# Designing a minibinder against a toxin-antitoxin translational repressor

The target is the cytotoxic translational repressor of a toxin-antitoxin stability system, or possibly one domain of it.

Target sequence: MNEVVYTRKAAKQLRRIQPVDSKAIRNECNKLTGMPNCSNVKALTNHEYQYRLRVGNFRVFFNFDGAICIVTIEEVKKRDERTY

Starting binder sequence: GDEQEDVAIDLVLDMLKDGGKPNEEFDILIILDIMGLKALKLLRKVAKKVSKEDAKKINKIIKFIEKLIKKNPKLKKHLEEIDKIREEKKKQQ

Co-folded model of the target and the binder:
Amino acid sequence: MNEVVYTRKAAKQLRRIQPVDSKAIRNECNKLTGMPNCSNVKALTNHEYQYRLRVGNFRVFFNFDGAICIVTIEEVKKRDERTY
Amino acid sequence: GDEQEDVAIDLVLDMLKDGGKPNEEFDILIILDIMGLKALKLLRKVAKKVSKEDAKKINKIIKFIEKLIKKNPKLKKHLEEIDKIREEKKKQQ
Repeated sequence: MNEVVYTRKAAKQLRRIQPVDSKAIRNECNKLTGMPNCSNVKALTNHEYQYRLRVGNFRVFFNFDGAICIVTIEEVKKRDERTY
Repeated sequence: GDEQEDVAIDLVLDMLKDGGKPNEEFDILIILDIMGLKALKLLRKVAKKVSKEDAKKINKIIKFIEKLIKKNPKLKKHLEEIDKIREEKKKQQ
């Protein structure tokens, strides 16, 4: 199983999110101990982060290093509502 | 090593500045997800290095965490799993 860690940036972003949404995000992040066998995950191409986890209106960007079994939560962002 | 501790310390220091009740339990849960049960050891260590006034606030947080874990066996299991995974990885280094 993988260790799930948070960057300083991601942790600060979680503090700014409403408690209900932050709880949902953290619960889904906890499931990333099961990488690469996780649902709601999309591999990104041409992006600074390797993967995205969708949680409601939020996207969790993370990197997965399978050699050392670490998932790093890099950013937590609200989906851009204007980009249809 | 200590990157997760640094992240947790930053959050603790931010909590001490805010003091807001609606976010306090929420910030504590984030700290627990970052550190697992090692959060308690970290908080005791930080309490020794800060002002007397801040140490008092940290000790209240420690007591809140201990109470929360007693009331919530599912949370305790989750935190134990975080610690277990991290301990297993340290053995591989």

All structures and binding changes here are computer predictions, not laboratory measurements.

## Helix 1 and the neighbouring loop

Q: In trial 1, how would the binder substitution M15V change engagement with the target?

A: It is predicted to weaken engagement relative to the reference, meaning the best design so far, here the starting binder. Methionine and valine at this helix 1 position both only graze target R15, so the contacts do not explain the loss. Valine's lower preference for helices may contribute. M15 stays.

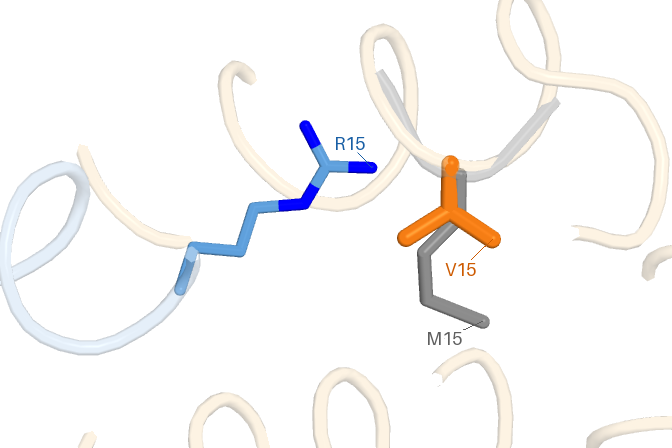
M15V beside target R15, with the old side chain in gray, the new one in orange and the target in blue. Each close-up shows one of several predicted models, with close polar atoms joined by dashes; some don't hold up in repeat predictions, and the text doesn't count them.

Q: Is L11I, also in helix 1, likely to make the binder stickier?

A: Yes, it is predicted to be stickier, and it becomes the reference. Leucine rests against target A11 and R15, whereas isoleucine keeps only R15. Binder V7 also loses contact with target T7, and binder D18 loses its salt bridge to target R15. These losses do not explain a gain, though isoleucine's different branching may fit the site better.

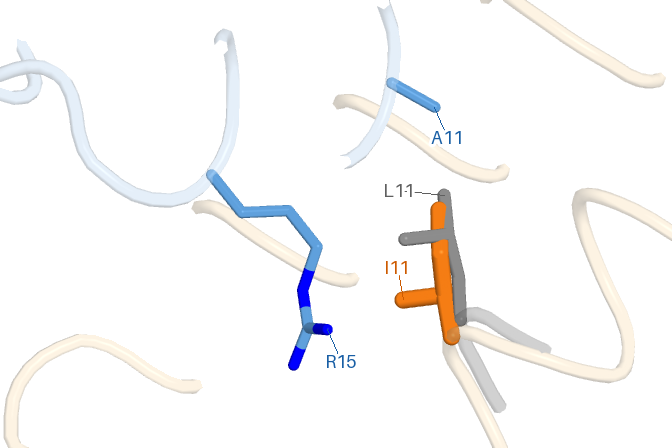
L11I with target A11 and R15.

Q: Is N23Y, in the loop before helix 2, a favourable change for binding?

A: It is predicted to be neutral. Asparagine just brushes target P19, while tyrosine lies against it. Aromatic rings often pair well with proline, but this added contact brings no evident benefit, and N23 stays.

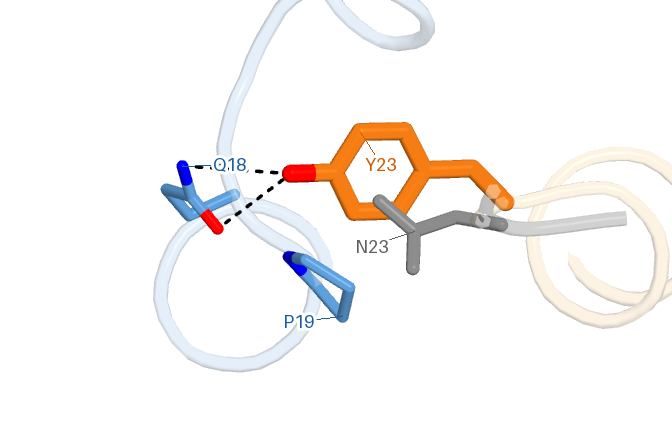
N23Y with target Q18 and P19.

## Helix 5

Q: How would E81Q change the binder's engagement?

A: Predicted engagement is about the same. Both glutamate and glutamine make only glancing contact with target M1, so the charge probably matters little here. Elsewhere, binder K21 no longer sits near the similarly charged target R15, to no apparent advantage. E81 is retained.

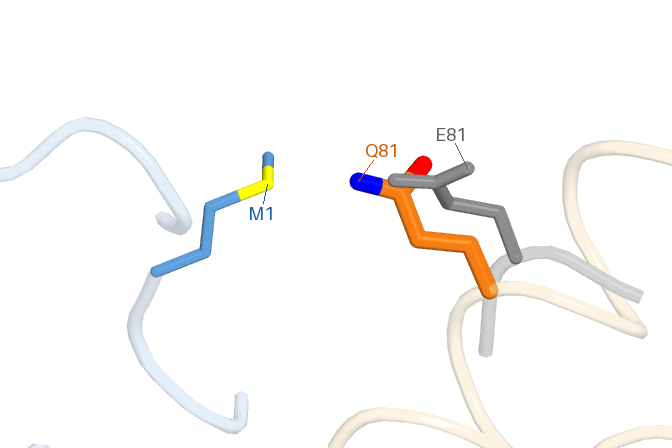
E81Q with target M1.

Q: Is H78K likely to make the binder stickier?

A: No, predicted binding is essentially unchanged. Histidine leans on target N30. Lysine gives that up and brings a positive charge near the positive target R26. Meanwhile binder I30 gains contact with target R26, and binder K21 is no longer close to target R15. These effects may cancel, and H78 stays.

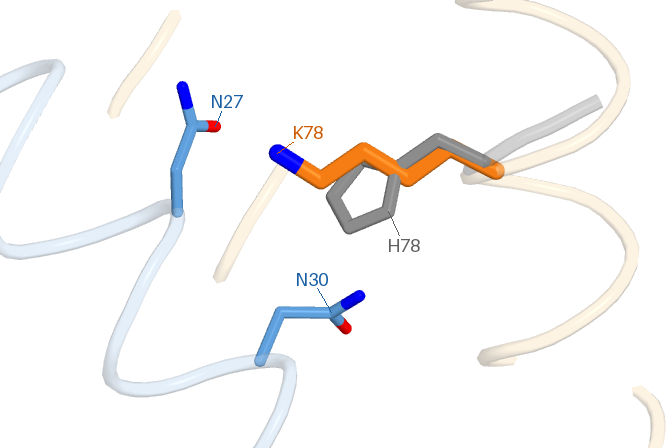
H78K with target N27 and N30.

## Helix 2 and the margins of the interface

Q: Does F26N, in helix 2, favour binding?

A: Yes, the prediction is strongly favourable, and this design becomes the reference, carrying I11 and N26. Phenylalanine offers only a nonpolar contact with target P19. Asparagine keeps that contact and adds hydrogen bonds to target S22 and R26, while binder I30 settles against target R26 as well. The likely lesson is that a compact amide can satisfy polar neighbours that a phenyl ring cannot.

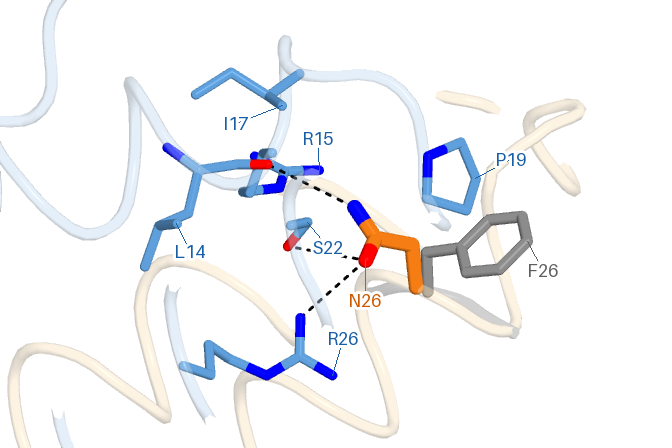
F26N with nearby target residues, including P19, S22 and R26.

Q: How would I30S, one helical turn along, change engagement?

A: It is predicted to weaken engagement greatly. Isoleucine nestles against target L14, R15 and R26, where the arginines' carbon stems can serve as nonpolar surface. Serine trades all of that for hydrogen bonding to target R26. It is probably too small and polar to fill the space, so I30 stays.

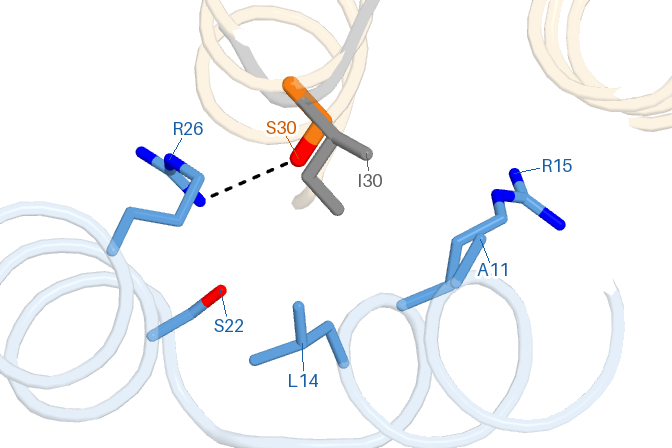
I30S with nearby target residues, including L14, R15 and R26.

Q: With N26 now in the binder, is the loop substitution N23Y likely to make it stickier?

A: No, the prediction again shows little change. Asparagine skims target R15 and P19, and this time tyrosine makes no lasting contact with the target. The neutral result in both backgrounds suggests that this position contributes little, and N23 is kept.

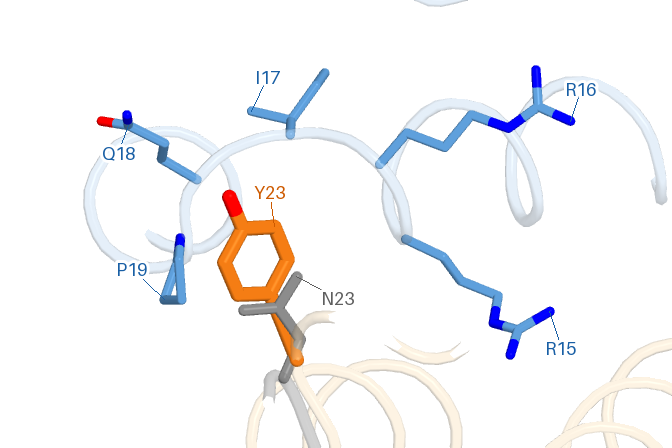
N23Y beside the target stretch from R15 to P19.

Q: Is E81Q, in helix 5, favourable in the current reference?

A: It is predicted to be neither helpful nor harmful. As before, either side chain only just reaches target M1. This glutamate has no salt bridge with the target to lose, which may be why removing its charge is tolerated. E81 stays.

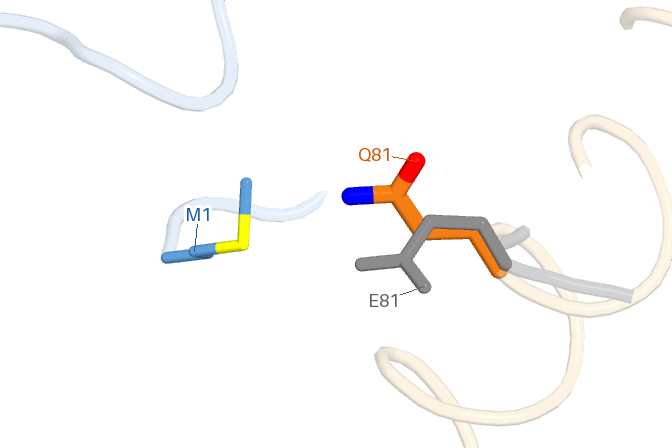
E81Q next to target M1.

Q: How would P22M, in the loop before helix 2, change engagement?

A: It is expected to leave engagement about where it is. Neither the rigid proline nor the longer, flexible methionine holds a contact with the target. Added nonpolar surface presumably needs a partner within reach to be useful. P22 remains.

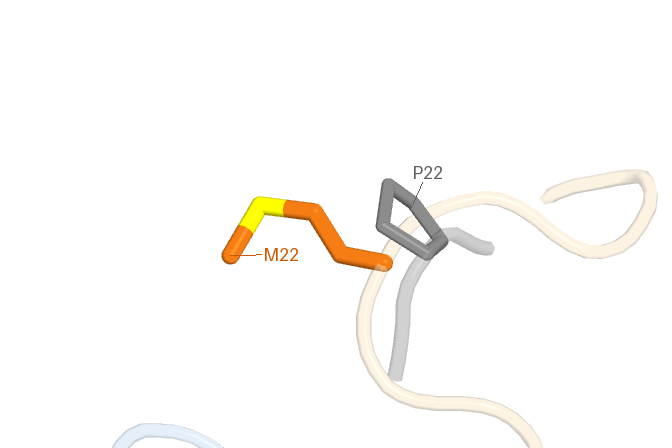
P22M, with no target residue close enough to be drawn.

Q: Is I30Y, in helix 2, likely to make the binder stickier?

A: No, it is predicted to be far less sticky. Tyrosine keeps isoleucine's partners, target L14, R15 and R26, and also reaches target A11, but binder I34 loses contact with target Y6. The bulky ring may prevent the helix from seating properly. Together with serine, this suggests a space suited to a medium-sized nonpolar side chain. I30 is retained.

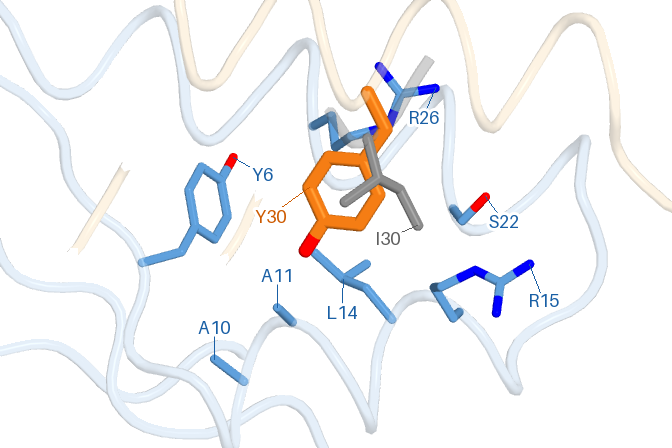
I30Y with nearby target residues, including Y6, A11, L14, R15 and R26.

## Helices 1 and 5 and the target's charged residues

Q: Is I11D, in helix 1, a favourable change?

A: No, it is predicted to be very unfavourable. Isoleucine lies against target R15, and an acid might seem a natural partner for that arginine. With aspartate, however, the binder cannot be placed reliably on the target, so there are no new contacts to interpret. Since leucine and isoleucine both support an interface, this position probably needs nonpolar bulk. I11 stays.

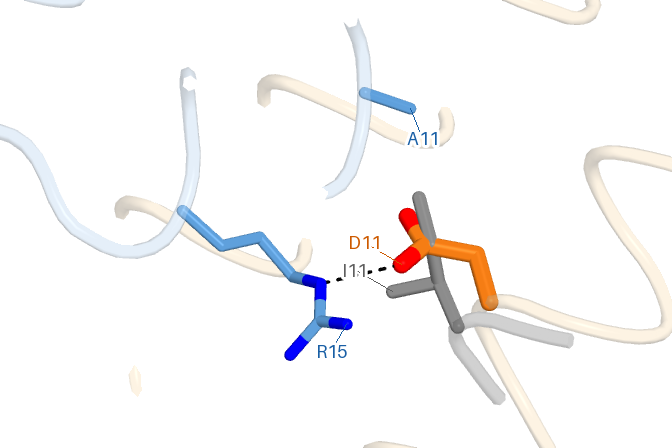
I11D with target A11 and R15.

Q: How would D6A, early in helix 1, change engagement?

A: Predicted engagement hardly moves. Aspartate is only at the fringe of target R8, and so is alanine. Opposite charges can be neighbours without forming a useful pair, and this aspartate seems dispensable. With nothing gained, D6 remains.

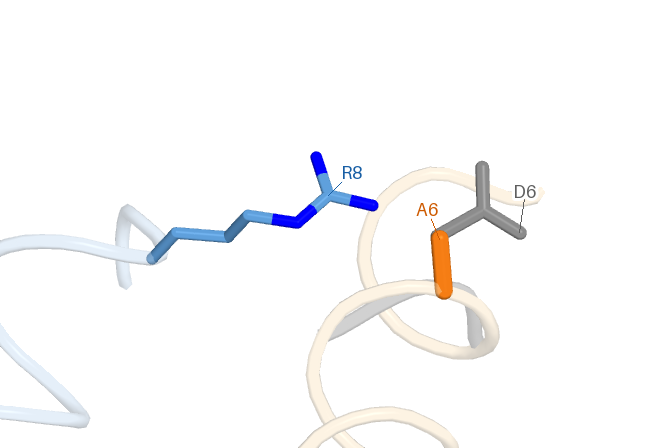
D6A with target R8.

Q: Is R86N, in helix 5, likely to make the binder stickier?

A: No, a large drop in binding is predicted. Arginine lies along target E3 and forms a salt bridge with it. The shorter, neutral asparagine still touches that glutamate but cannot pair with its charge. Farther away, binder N26 loses its hydrogen bond to target R26 and binder I30 loses contact with the same arginine, although binder K89 gains contact with target C69. The salt bridge may therefore help position the whole binder. R86 is kept.

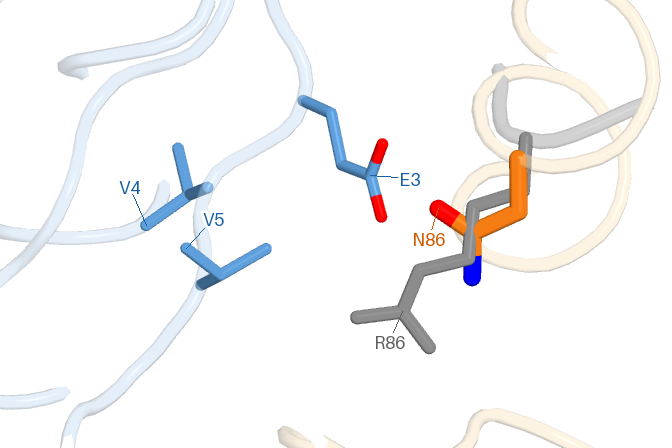
R86N with target E3, V4 and V5.

Q: Is D18E, in helix 1, favourable for binding?

A: It is predicted to be neutral. In the current reference, binder D18 again forms a salt bridge with target R15, and glutamate does the same. The flexible arginine can probably accommodate either length of acid. D18 stays.

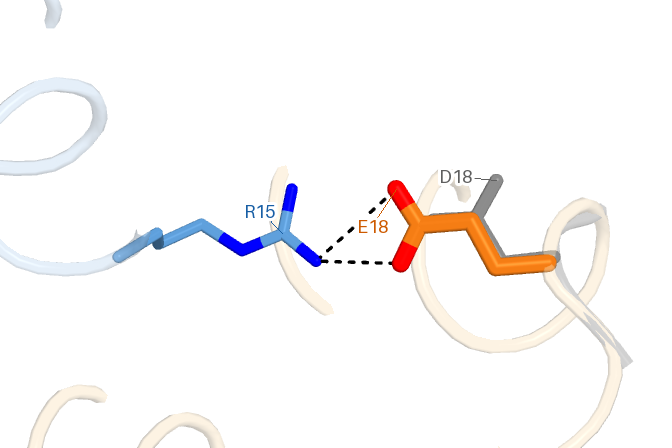
D18E with target R15.

## Helices 2 and 1 facing target R26 and R8

Q: How would D33H, in helix 2, change engagement?

A: It is predicted to weaken engagement. Aspartate touches target R26 and forms a salt bridge with it. Histidine still touches that arginine, rests on target Y6 and hydrogen bonds to target Y6 and N30, but the salt bridge is gone. Binder I85 also loses contact with target T33. The new contacts apparently cannot replace the charge pair, so D33 stays.

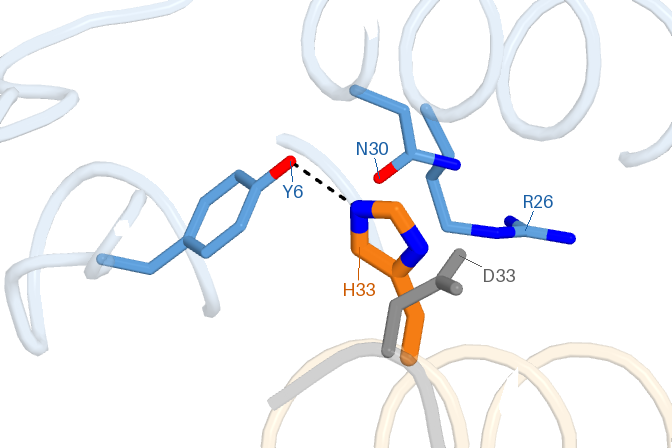
D33H with target Y6, R26 and N30.

Q: Is D33R likely to make the binder stickier?

A: No, it is predicted to be much less sticky. The new arginine touches target R26 and hydrogen bonds to its backbone and to target N27, but it replaces the salt bridge with neighbouring positive charges. Repulsion added to lost attraction would explain why it fares worse than histidine. D33 is retained.

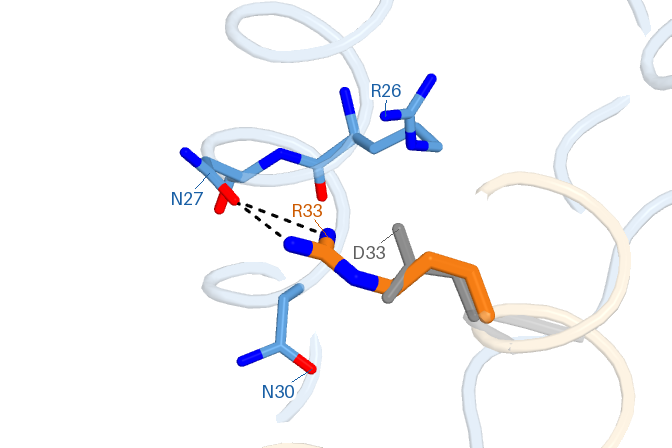
D33R with target R26, N27 and N30.

Q: Is D33E a favourable change?

A: It is predicted to make little difference. Glutamate preserves the contact and salt bridge with target R26, adds contact with target Y6 and hydrogen bonds to target N30. Elsewhere, binder I30 loses contact with target R26, and binder I85 with target T33. Of the replacements tried here, only the acid matches aspartate, which points to negative charge as the main requirement. D33 stays.

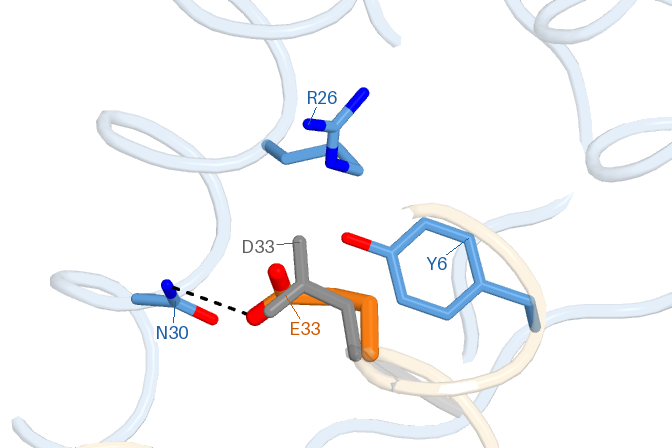
D33E with target Y6, R26 and N30.

Q: How would D6W, in helix 1, change engagement?

A: It is predicted to leave engagement much the same. Tryptophan can stack against arginine, yet here it only grazes target R8, as aspartate does. Small, acidic and large aromatic side chains all fare alike, suggesting that this position lies outside the working interface. D6 is kept.

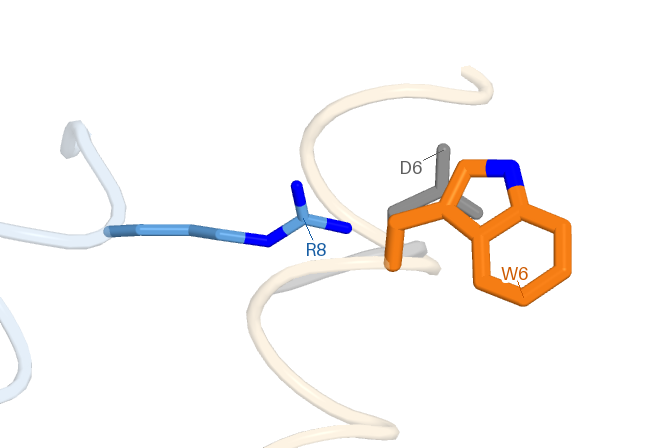
D6W with target R8.

## What the target wants from a binder

The best design overall carries L11I and F26N, and is predicted to bind far better than the starting binder, with a confidently modelled interface.

Final binder sequence: GDEQEDVAIDIVLDMLKDGGKPNEENDILIILDIMGLKALKLLRKVAKKVSKEDAKKINKIIKFIEKLIKKNPKLKKHLEEIDKIREEKKKQQ

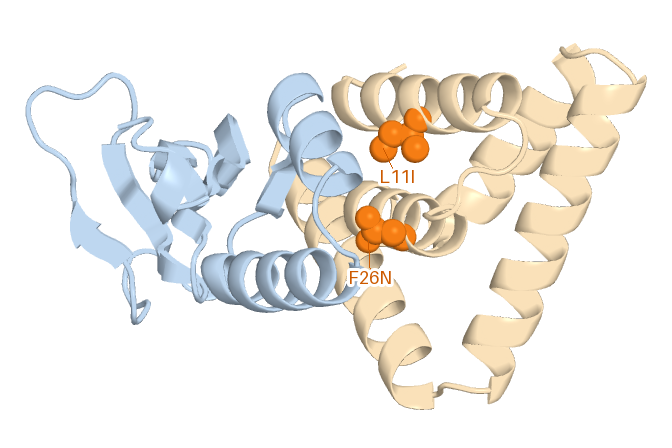
The whole final complex, with the target in pale blue, the binder in pale orange and the side chains that differ from the start as orange spheres.

The predictions favour nonpolar side chains of moderate size around target L14 and R15. Isoleucine is the best residue tried at binder positions 11 and 30. Beside them, binder position 26 does much better with asparagine than with phenylalanine, probably because it hydrogen bonds to target S22 and R26 while still touching P19.

They also favour complementary charges: an acid of either length at binder position 33 for target R26, and arginine at binder position 86 for target E3. In the final model, binder D14, D18 and D27 pair with target R15, and binder D10 with target R8. Binder Q4 and I34 meet target Y6, while binder I85 and K89 add contacts around target E3. Of these supporting positions only 18 is varied, and it accepts glutamate too.

The predictions argue against aspartate at binder position 11, serine or tyrosine at 30, valine at 15, and giving up the charge pairs at 33 and 86, with charge reversal at 33 especially costly. The substitutions tried at binder positions 6, 22, 23, 78 and 81 make little difference. Against this target, suitable size and charge at a few central positions appear to matter more than additional contacts.